# Antibody variants against an NAD(P)-binding domain-containing protein

Target, an NAD(P)-binding domain-containing protein from Actinomycetes: MRIVVLGSTGPTGRQVLNTALHRGHEVVALARRPDAFSDVAHGSLEIRQADVRVPDTITSACREADAVISALGVRRGAPAGTLSAGAHAVVVAKPPRVAWTGTFGAGASGRRAGLLYDVILRLVLGGGFGDKAIADEVVTGSQGTVFHPVMLTDGPETGKATVVPLDVLDRSWRLMPPKVSRADVAAAMVTEVETPAYAGRAVAVY

Starting antibody Fv, numbered sequentially along each chain: VH: QVQLQESGPGLVKPSQTLSLTCSFSGFSLSDKGGEFGWIRQPSGKGLEWLAHIRYNGVTYYNPSLKSRLTISKDTSKNQVSLKITSVTAADTAVYFCARGLKRLRIYDSWGQGTLVTVSS VL: DIQMTQSTSSLSASVGDRVTITCRASQSIHGDLNWYQQKPGKAVKLLIYWASNLQSGVPSRFSGSGSGTDYTLTISSLQQEDFATYFCQQTESRPWTFGQGTKLEIK

The predicted pose of the binder on its target:
Amino acid sequence: MRIVVLGSTGPTGRQVLNTALHRGHEVVALARRPDAFSDVAHGSLEIRQADVRVPDTITSACREADAVISALGVRRGAPAGTLSAGAHAVVVAKPPRVAWTGTFGAGASGRRAGLLYDVILRLVLGGGFGDKAIADEVVTGSQGTVFHPVMLTDGPETGKATVVPLDVLDRSWRLMPPKVSRADVAAAMVTEVETPAYAGRAVAVY
Amino acid sequence: QVQLQESGPGLVKPSQTLSLTCSFSGFSLSDKGGEFGWIRQPSGKGLEWLAHIRYNGVTYYNPSLKSRLTISKDTSKNQVSLKITSVTAADTAVYFCARGLKRLRIYDSWGQGTLVTVSS
Amino acid sequence: DIQMTQSTSSLSASVGDRVTITCRASQSIHGDLNWYQQKPGKAVKLLIYWASNLQSGVPSRFSGSGSGTDYTLTISSLQQEDFATYFCQQTESRPWTFGQGTKLEIK
Repeated sequence: MRIVVLGSTGPTGRQVLNTALHRGHEVVALARRPDAFSDVAHGSLEIRQADVRVPDTITSACREADAVISALGVRRGAPAGTLSAGAHAVVVAKPPRVAWTGTFGAGASGRRAGLLYDVILRLVLGGGFGDKAIADEVVTGSQGTVFHPVMLTDGPETGKATVVPLDVLDRSWRLMPPKVSRADVAAAMVTEVETPAYAGRAVAVY
Repeated sequence: QVQLQESGPGLVKPSQTLSLTCSFSGFSLSDKGGEFGWIRQPSGKGLEWLAHIRYNGVTYYNPSLKSRLTISKDTSKNQVSLKITSVTAADTAVYFCARGLKRLRIYDSWGQGTLVTVSS
Repeated sequence: DIQMTQSTSSLSASVGDRVTITCRASQSIHGDLNWYQQKPGKAVKLLIYWASNLQSGVPSRFSGSGSGTDYTLTISSLQQEDFATYFCQQTESRPWTFGQGTKLEIK
């Protein structure tokens, strides 16, 4: 497949890029700078210049994609609406398959992650919770799948991560959720675009 | 440094097949990230992209010429080739081969070109 | 197909001059634009990629800018060796089309 990856310079995006290339897909990594991924020597990798602050660059990059996988994240100080603008730009391109990274504890996953985790998340994200929820709804409204990973780690792909739609999830954590590796999250997202199982839904990954 | 050298017939009669070869030094076709294209320039005119081949063998062609073009590579001879069928006077041009990086979509090393004239 | 137009086919300038060469795309190309230099009897040379990034080994007097449909190549202080024809190329979509070229003549 030809897979466009947003947020590809971040740690989760790197795992998505590596997993998709390893599985034999063509990957178009969106980056602001041409020297991004100079450490990746793979002939199926293409880099396209794109900036979420210029939505047309995202839409243009996605027009010929078989799938779009987003690991976009924004931190405090990012302009309001950055994630929702990225989600809109992707949807305008009408890609057949979308896997979008949300955040467990924001949007549809609510306060299931636990009190301590919620405090930490608010410190990290600041006022960005609403933008994440809007972006999630834009993606699910277009039949994309939104992934809400719990606490991310840099461990290896274990193959043991649980993927459960949020609307049937019967788990909550009082203080902290468990951990899931970025490699397992990436594998789940690549698998979803290969063989869609959760179109139009938000899922937890733990 | 990478050097590319085109070779071709010089003169081709109309309706025949034009065959071009690009040979490399300072670079192996088995090297990662190296991809190749053919570009031509009619006398006094601009550049026209013809074809591109990726290191994994995937090919792309200019749609206006697609049915007439074949790009191929031979890693054992360290060569890339282009064939153009059913040539006319409009195919008279200087033909360049170039090495590119798909990662950046650039042609960073070019040959000096070889003139091909189509004349009866 | 995306058409690339270099409205000026020939320019004359003196050594030391600041020179600007323009290129217009028939649709937005989102900075997917390269600039090449062609000298008689020499291989074509990449100067600028992704609209504004200087290729290794290219003198810093060359720079590129632009967005959307309008792009420029600038030579800040023209040198004798800059006599050449300059081409833009878009890589937004295949076929990767070139402009017609701008011949720079030094007086």

All structures and binding changes described here are computed, not measured.

## 1. Light Trp50→Val

What happens when this CDR-L2 tryptophan becomes a small, branched valine?

Result: Computed binding goes down sharply. Light Trp50 lies against target Arg33, Pro34, Ile47, Arg48 and Gln49, whereas the variant has no reliable predicted placement. Valine is probably too small to span this stretch of loop and strand. The starting design remains the parent sequence.

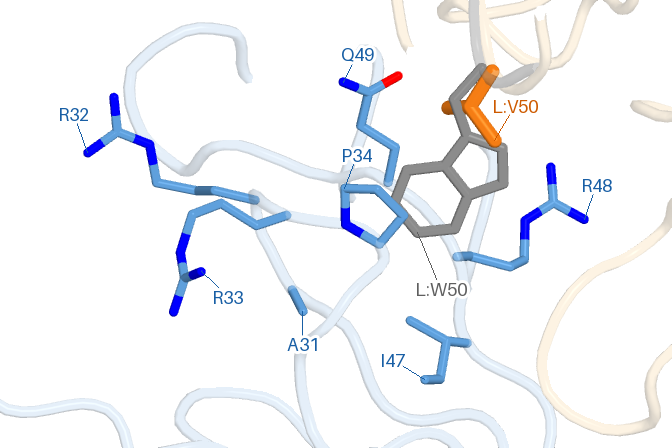
Light Trp50→Val is laid onto the parent's pose near target Arg33, Pro34 and Ile47 to Gln49, with the old side chain gray, the new one orange and target residues blue. These views use one predicted model apiece and draw its polar contacts as dashes; some don't hold up in repeat predictions, and the text doesn't count them.

## 2. Heavy Tyr55→Trp + Arg103→Tyr

How does a larger ring in CDR-H2 combine with a tyrosine in CDR-H3?

Result: Computed binding falls steeply, and neither mutation is kept. In the parent, heavy Tyr55 rests on target Gly43, while heavy Arg103 packs against target Ile47 and pairs with it through a backbone hydrogen bond. The new complex is too uncertain to interpret, and this variant cannot separate the two effects.

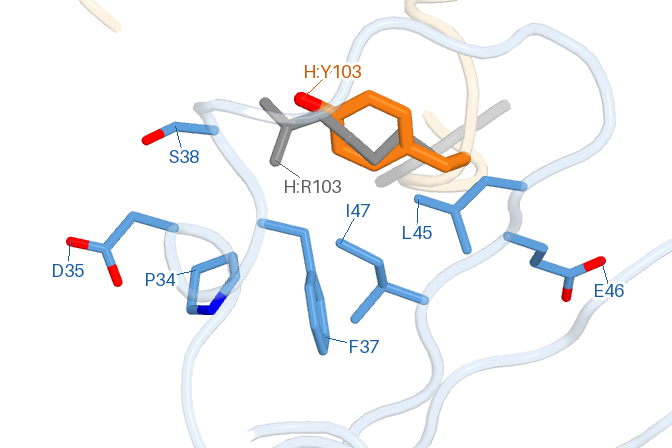
Heavy Arg103→Tyr is shown with target Pro34, Phe37, Glu46 and Ile47.

## 3. Heavy Arg54→Lys + light Trp50→Tyr

What follows from two conservative mutations, one keeping a charge and the other an aromatic ring?

Result: There is a large drop in computed binding, so the parent sequence stands. Heavy Arg54, in CDR-H2, forms a salt bridge with target Glu26 and a hydrogen bond to the backbone of target Gly43. No dependable arrangement emerges for the variant. Lysine may lack arginine's reach, and tyrosine may cover less of the patch beneath light Trp50, but either or both could be responsible.

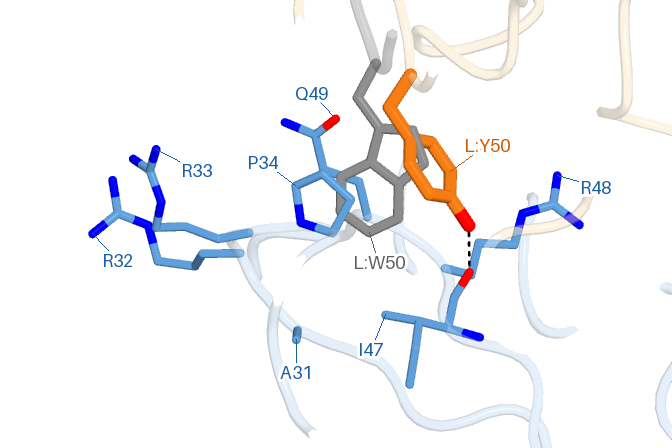
Light Trp50→Tyr appears with target Arg33, Pro34, Ile47, Arg48 and Gln49.

## 4. Heavy Arg103→Val + Arg105→Leu

What is the effect of making two CDR-H3 arginines hydrophobic?

Result: Computed binding goes far down, and the pair is set aside. Heavy Arg105 packs against target Glu46 and Arg48, forms a salt bridge with Glu46 and hydrogen-bonds to the backbone of target Ile47, which heavy Arg103 also touches. The variant cannot be placed with confidence. Leucine cannot make those polar bonds, a plausible cost, although the valine may contribute too.

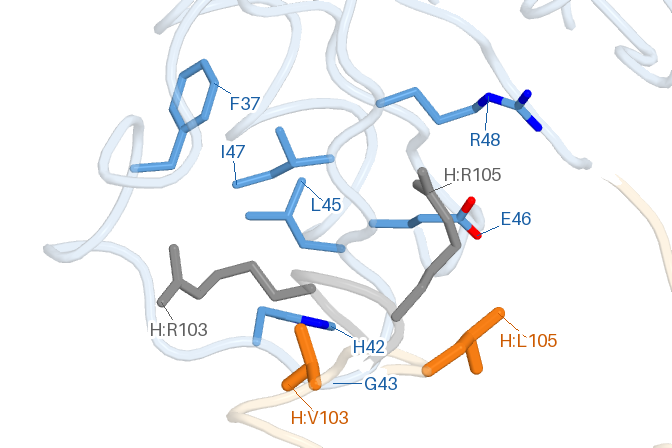
Heavy Arg103→Val + Arg105→Leu is laid onto the parent's pose beside target Phe37, Glu46, Ile47 and Arg48.

## 5. Heavy Arg103→Tyr

What does this tyrosine do on its own?

Result: Computed binding goes down sharply, and heavy Arg103 stays. Its contacts with target Ile47 give way to an unresolved interface. Tyrosine could in principle keep the backbone hydrogen bond, so the loss suggests that arginine's flexible shape or charge matters. This mutation alone could account for the fall in variant 2.

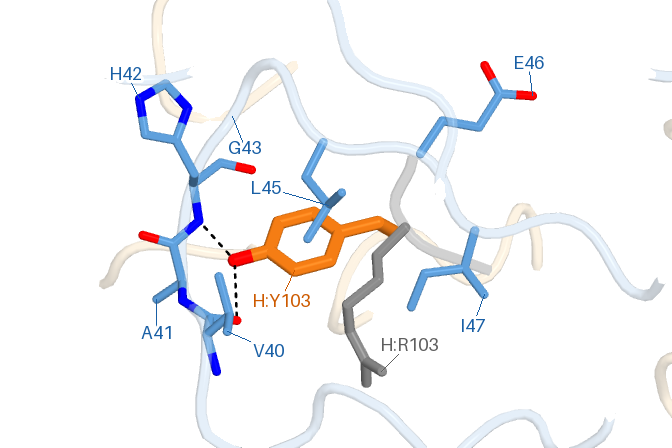
Heavy Arg103→Tyr is drawn with target Val40, Gly43, Glu46 and Ile47.

## 6. Heavy Leu104→Arg + Arg105→Thr

What if an arginine moves one place earlier in CDR-H3, leaving threonine behind?

Result: The pair sends computed binding far down and is not kept. Heavy Leu104 normally sits against target Pro34, and heavy Arg105 pairs with target Glu46; the variant's contacts are uncertain. Placing charge at a nonpolar contact and removing a salt bridge could each be costly.

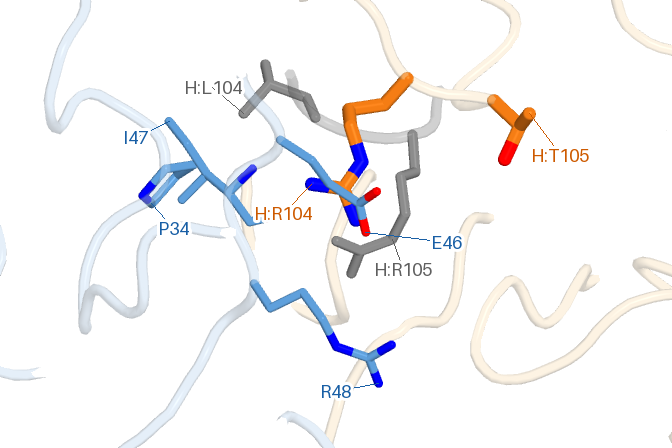
Heavy Leu104→Arg + Arg105→Thr is laid onto the parent's pose with target Pro34, Glu46, Ile47 and Arg48.

## 7. Heavy Lys32→Pro

How does the antibody respond to a proline in CDR-H1?

Result: Computed binding goes up, and heavy Pro32 enters the parent sequence. The lysine only grazes target Ala41, and proline brushes Ala41 and Gly43. New bonds appear in CDR-H3: heavy Lys102 gains a salt bridge with target Glu46, and heavy Arg103 a hydrogen bond to the backbone of target Phe37. Because proline restricts the backbone, it may act indirectly by settling the neighboring loops.

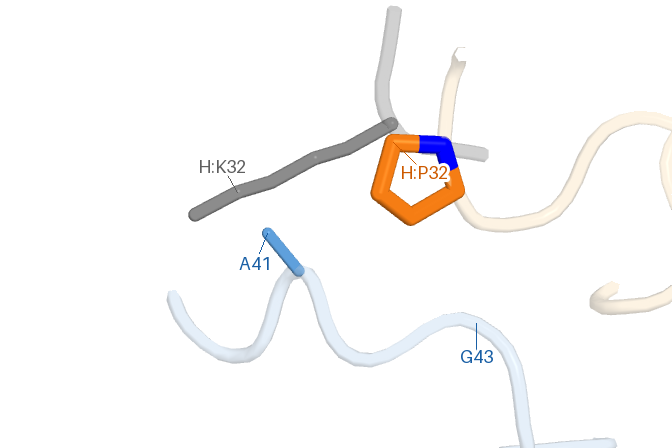
Heavy Lys32→Pro is shown beside target Ala41 and Gly43.

## 8. Heavy Arg105→Asn

What happens when a short, neutral amide takes this arginine's place?

Result: Computed binding drops steeply, leaving the parent sequence unchanged. Arginine reaches both target Glu46 and the backbone of target Ile47, while the asparagine variant has no well-defined bound position. Asparagine can donate hydrogen bonds, but the site probably also calls for length and positive charge.

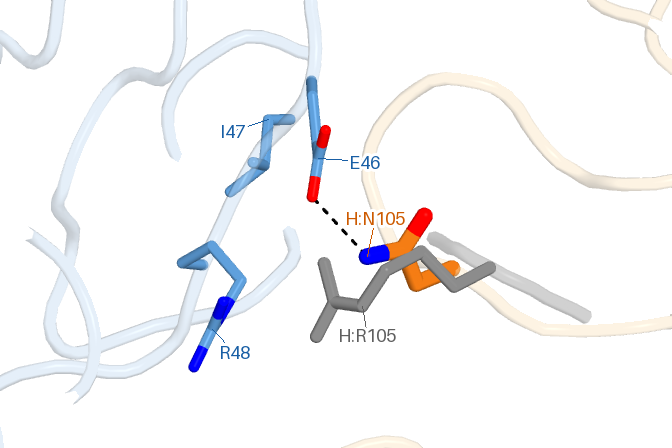
Heavy Arg105→Asn appears with target Glu46, Ile47 and Arg48.

## 9. Heavy Tyr55→Trp

What does the larger CDR-H2 ring do as a single mutation?

Result: Computed binding rises, so heavy Trp55 joins Pro32 in the parent sequence. Both rings rest on target Gly43, and heavy Lys102 loses its packing against target Ser44. Glycine leaves the backbone exposed, and a broad indole may cover it better. The gain supports the inference that heavy Arg103→Tyr causes the fall in variant 2, although the parent now differs.

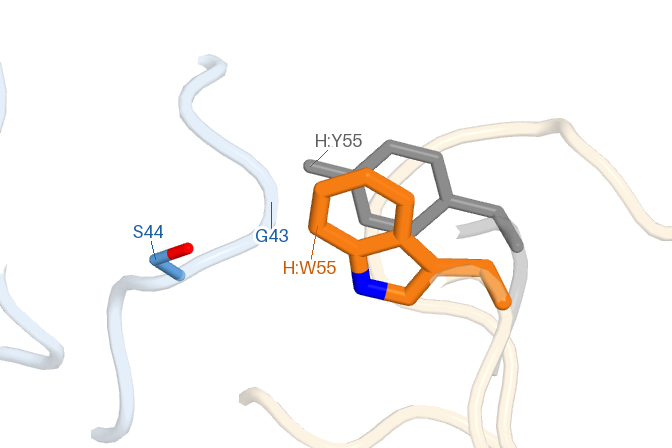
Heavy Tyr55→Trp is drawn with target Gly43 and Ser44.

## 10. Heavy Arg103→Tyr

How does this mutation fare with heavy Pro32 and Trp55 present?

Result: Once again, computed binding goes far down, and arginine is retained. Heavy Arg103 now hydrogen-bonds to the backbone of target Phe37 and Val40, besides holding target Ile47. With tyrosine, no trustworthy complex is predicted. Its lone hydroxyl seems a poor substitute for a guanidinium group, which donates hydrogen bonds in several directions.

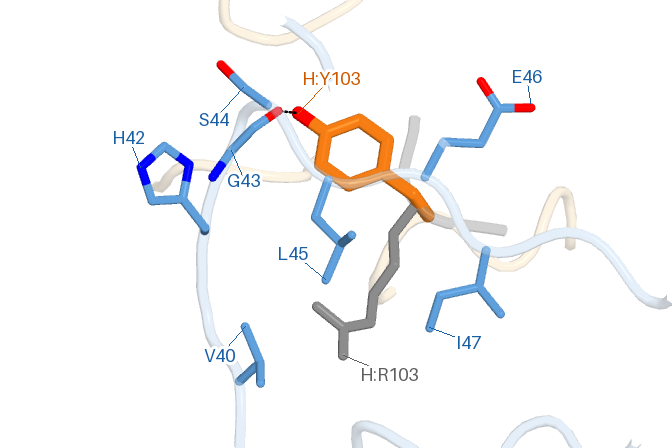
Heavy Arg103→Tyr is shown with target Val40 and His42 to Ile47.

## 11. Heavy Arg105→His

What is the effect of an imidazole ring at this CDR-H3 position?

Result: A large loss of computed binding follows, and the parent sequence stays. Arginine's bonds to target Glu46 and Ile47 have no clear counterpart, since the variant's placement is uncertain. Histidine is shorter and mostly neutral. As with asparagine, reach and charge appear to matter more than relief from the like charge of nearby target Arg48.

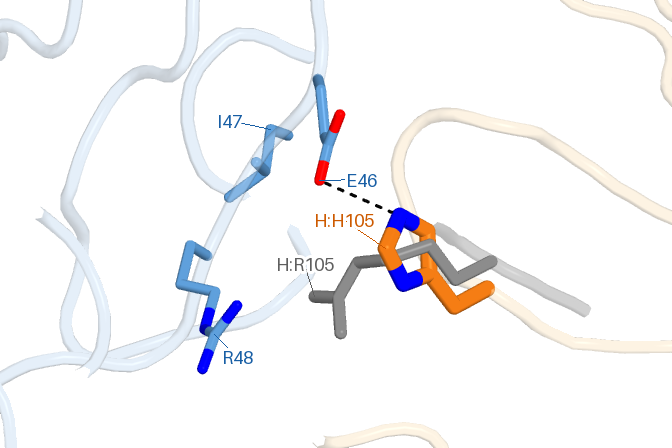
Heavy Arg105→His appears beside target Glu46, Ile47 and Arg48.

## 12. Heavy Leu104→Met

What comes of exchanging one hydrophobic CDR-H3 side chain for another?

Result: Computed binding goes down sharply, so leucine stays. Heavy Leu104 packs against target Pro34, but the methionine variant cannot be positioned reliably. Leucine's branched shape may matter, though this contact does not explain so large an effect.

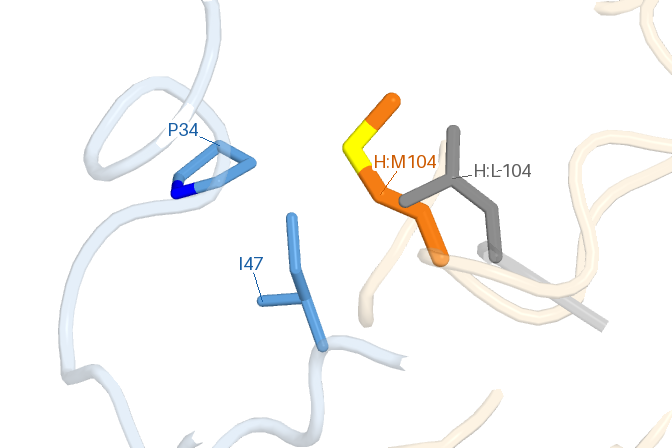
Heavy Leu104→Met is drawn with target Pro34 and Ile47.

## 13. Light Asn53→Met

What happens when this polar CDR-L2 residue becomes hydrophobic?

Result: Computed binding holds about level, and the mutation is not carried forward. Asparagine and methionine both lie against target Pro34, suggesting that this contact does not depend on the amide.

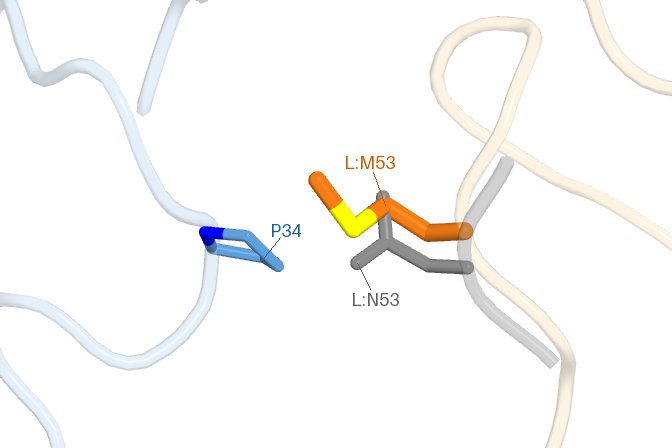
Light Asn53→Met is shown with target Pro34.

## 14. Light Glu92→Asn

What does removing a negative charge from CDR-L3 do?

Result: Computed binding is essentially unchanged, and the parent sequence keeps glutamate. Asparagine loses the salt bridge with target Arg48 and the hydrogen bond to target Ser60, but its backbone still bonds to Arg48. Elsewhere, heavy Arg54 comes near the like charge of target Arg2. The lost bonds may add little, perhaps because light Asp32 also pairs with target Arg48.

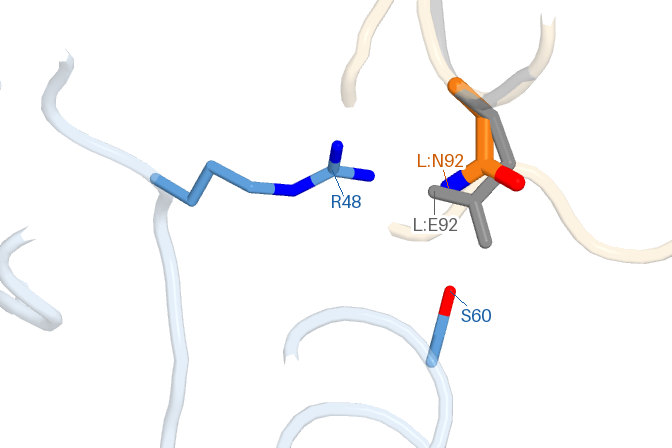
Light Glu92→Asn appears with target Arg48 and Ser60.

## 15. Heavy Gly34→Leu + Tyr60→Phe

What follows from adding a side chain in CDR-H1 and removing a hydroxyl in CDR-H2?

Result: Computed binding goes up, and both mutations are kept. Neither position touches the target consistently, before or after, so contacts do not explain the gain. A change in packing within the antibody is possible, but neither mutation can be credited alone.

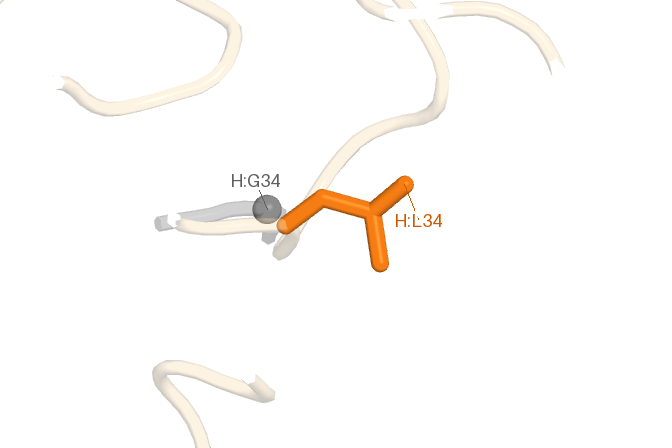
Heavy Gly34→Leu is shown with no target residue close enough to draw.

## What the predictions favor

The best variant carries heavy Lys32→Pro + Gly34→Leu + Tyr55→Trp + Tyr60→Phe. Its computed binding is far above that of the starting design, and its interface is predicted with confidence.

Final sequence: VH: QVQLQESGPGLVKPSQTLSLTCSFSGFSLSDPGLEFGWIRQPSGKGLEWLAHIRWNGVTFYNPSLKSRLTISKDTSKNQVSLKITSVTAADTAVYFCARGLKRLRIYDSWGQGTLVTVSS VL: DIQMTQSTSSLSASVGDRVTITCRASQSIHGDLNWYQQKPGKAVKLLIYWASNLQSGVPSRFSGSGSGTDYTLTISSLQQEDFATYFCQQTESRPWTFGQGTKLEIK

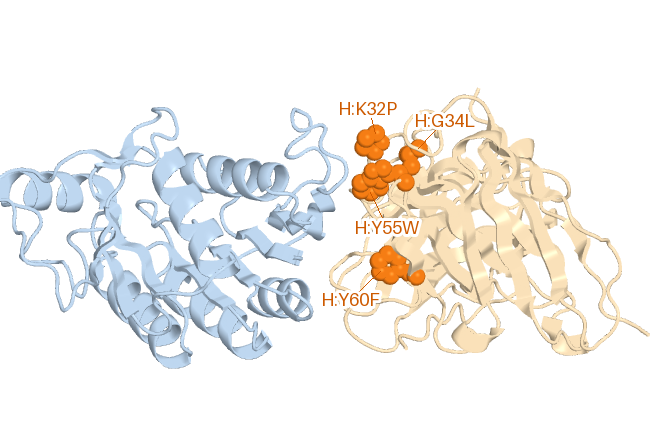
The whole final complex is shown with the target pale blue, the antibody pale orange and the side chains that differ from the start as orange spheres.

The predictions favor long, positively charged side chains facing the target's acidic residues and exposed backbone. Heavy Arg54 and Lys102 pair with target Glu26, heavy Lys102 and Arg105 pair with target Glu46, and heavy Arg103 bonds to the target backbone at Phe37, Val40 and Ile47. Among these, single mutations directly support keeping heavy Arg103 and Arg105.

For packing, they favor tryptophan at light 50, across target Pro34 and the adjacent strand, tryptophan at heavy 55 over target Gly43, and leucine at heavy 104 against target Pro34. Heavy Pro32 and the heavy Leu34 and Phe60 pair appear to help indirectly, while light 53 and 92 each tolerate the one alternative tried.

The changes to avoid, by these predictions, are shrinking light Trp50, putting tyrosine at heavy 103, giving heavy 105 a shorter, neutral side chain, and exchanging heavy Leu104 even for the similar methionine.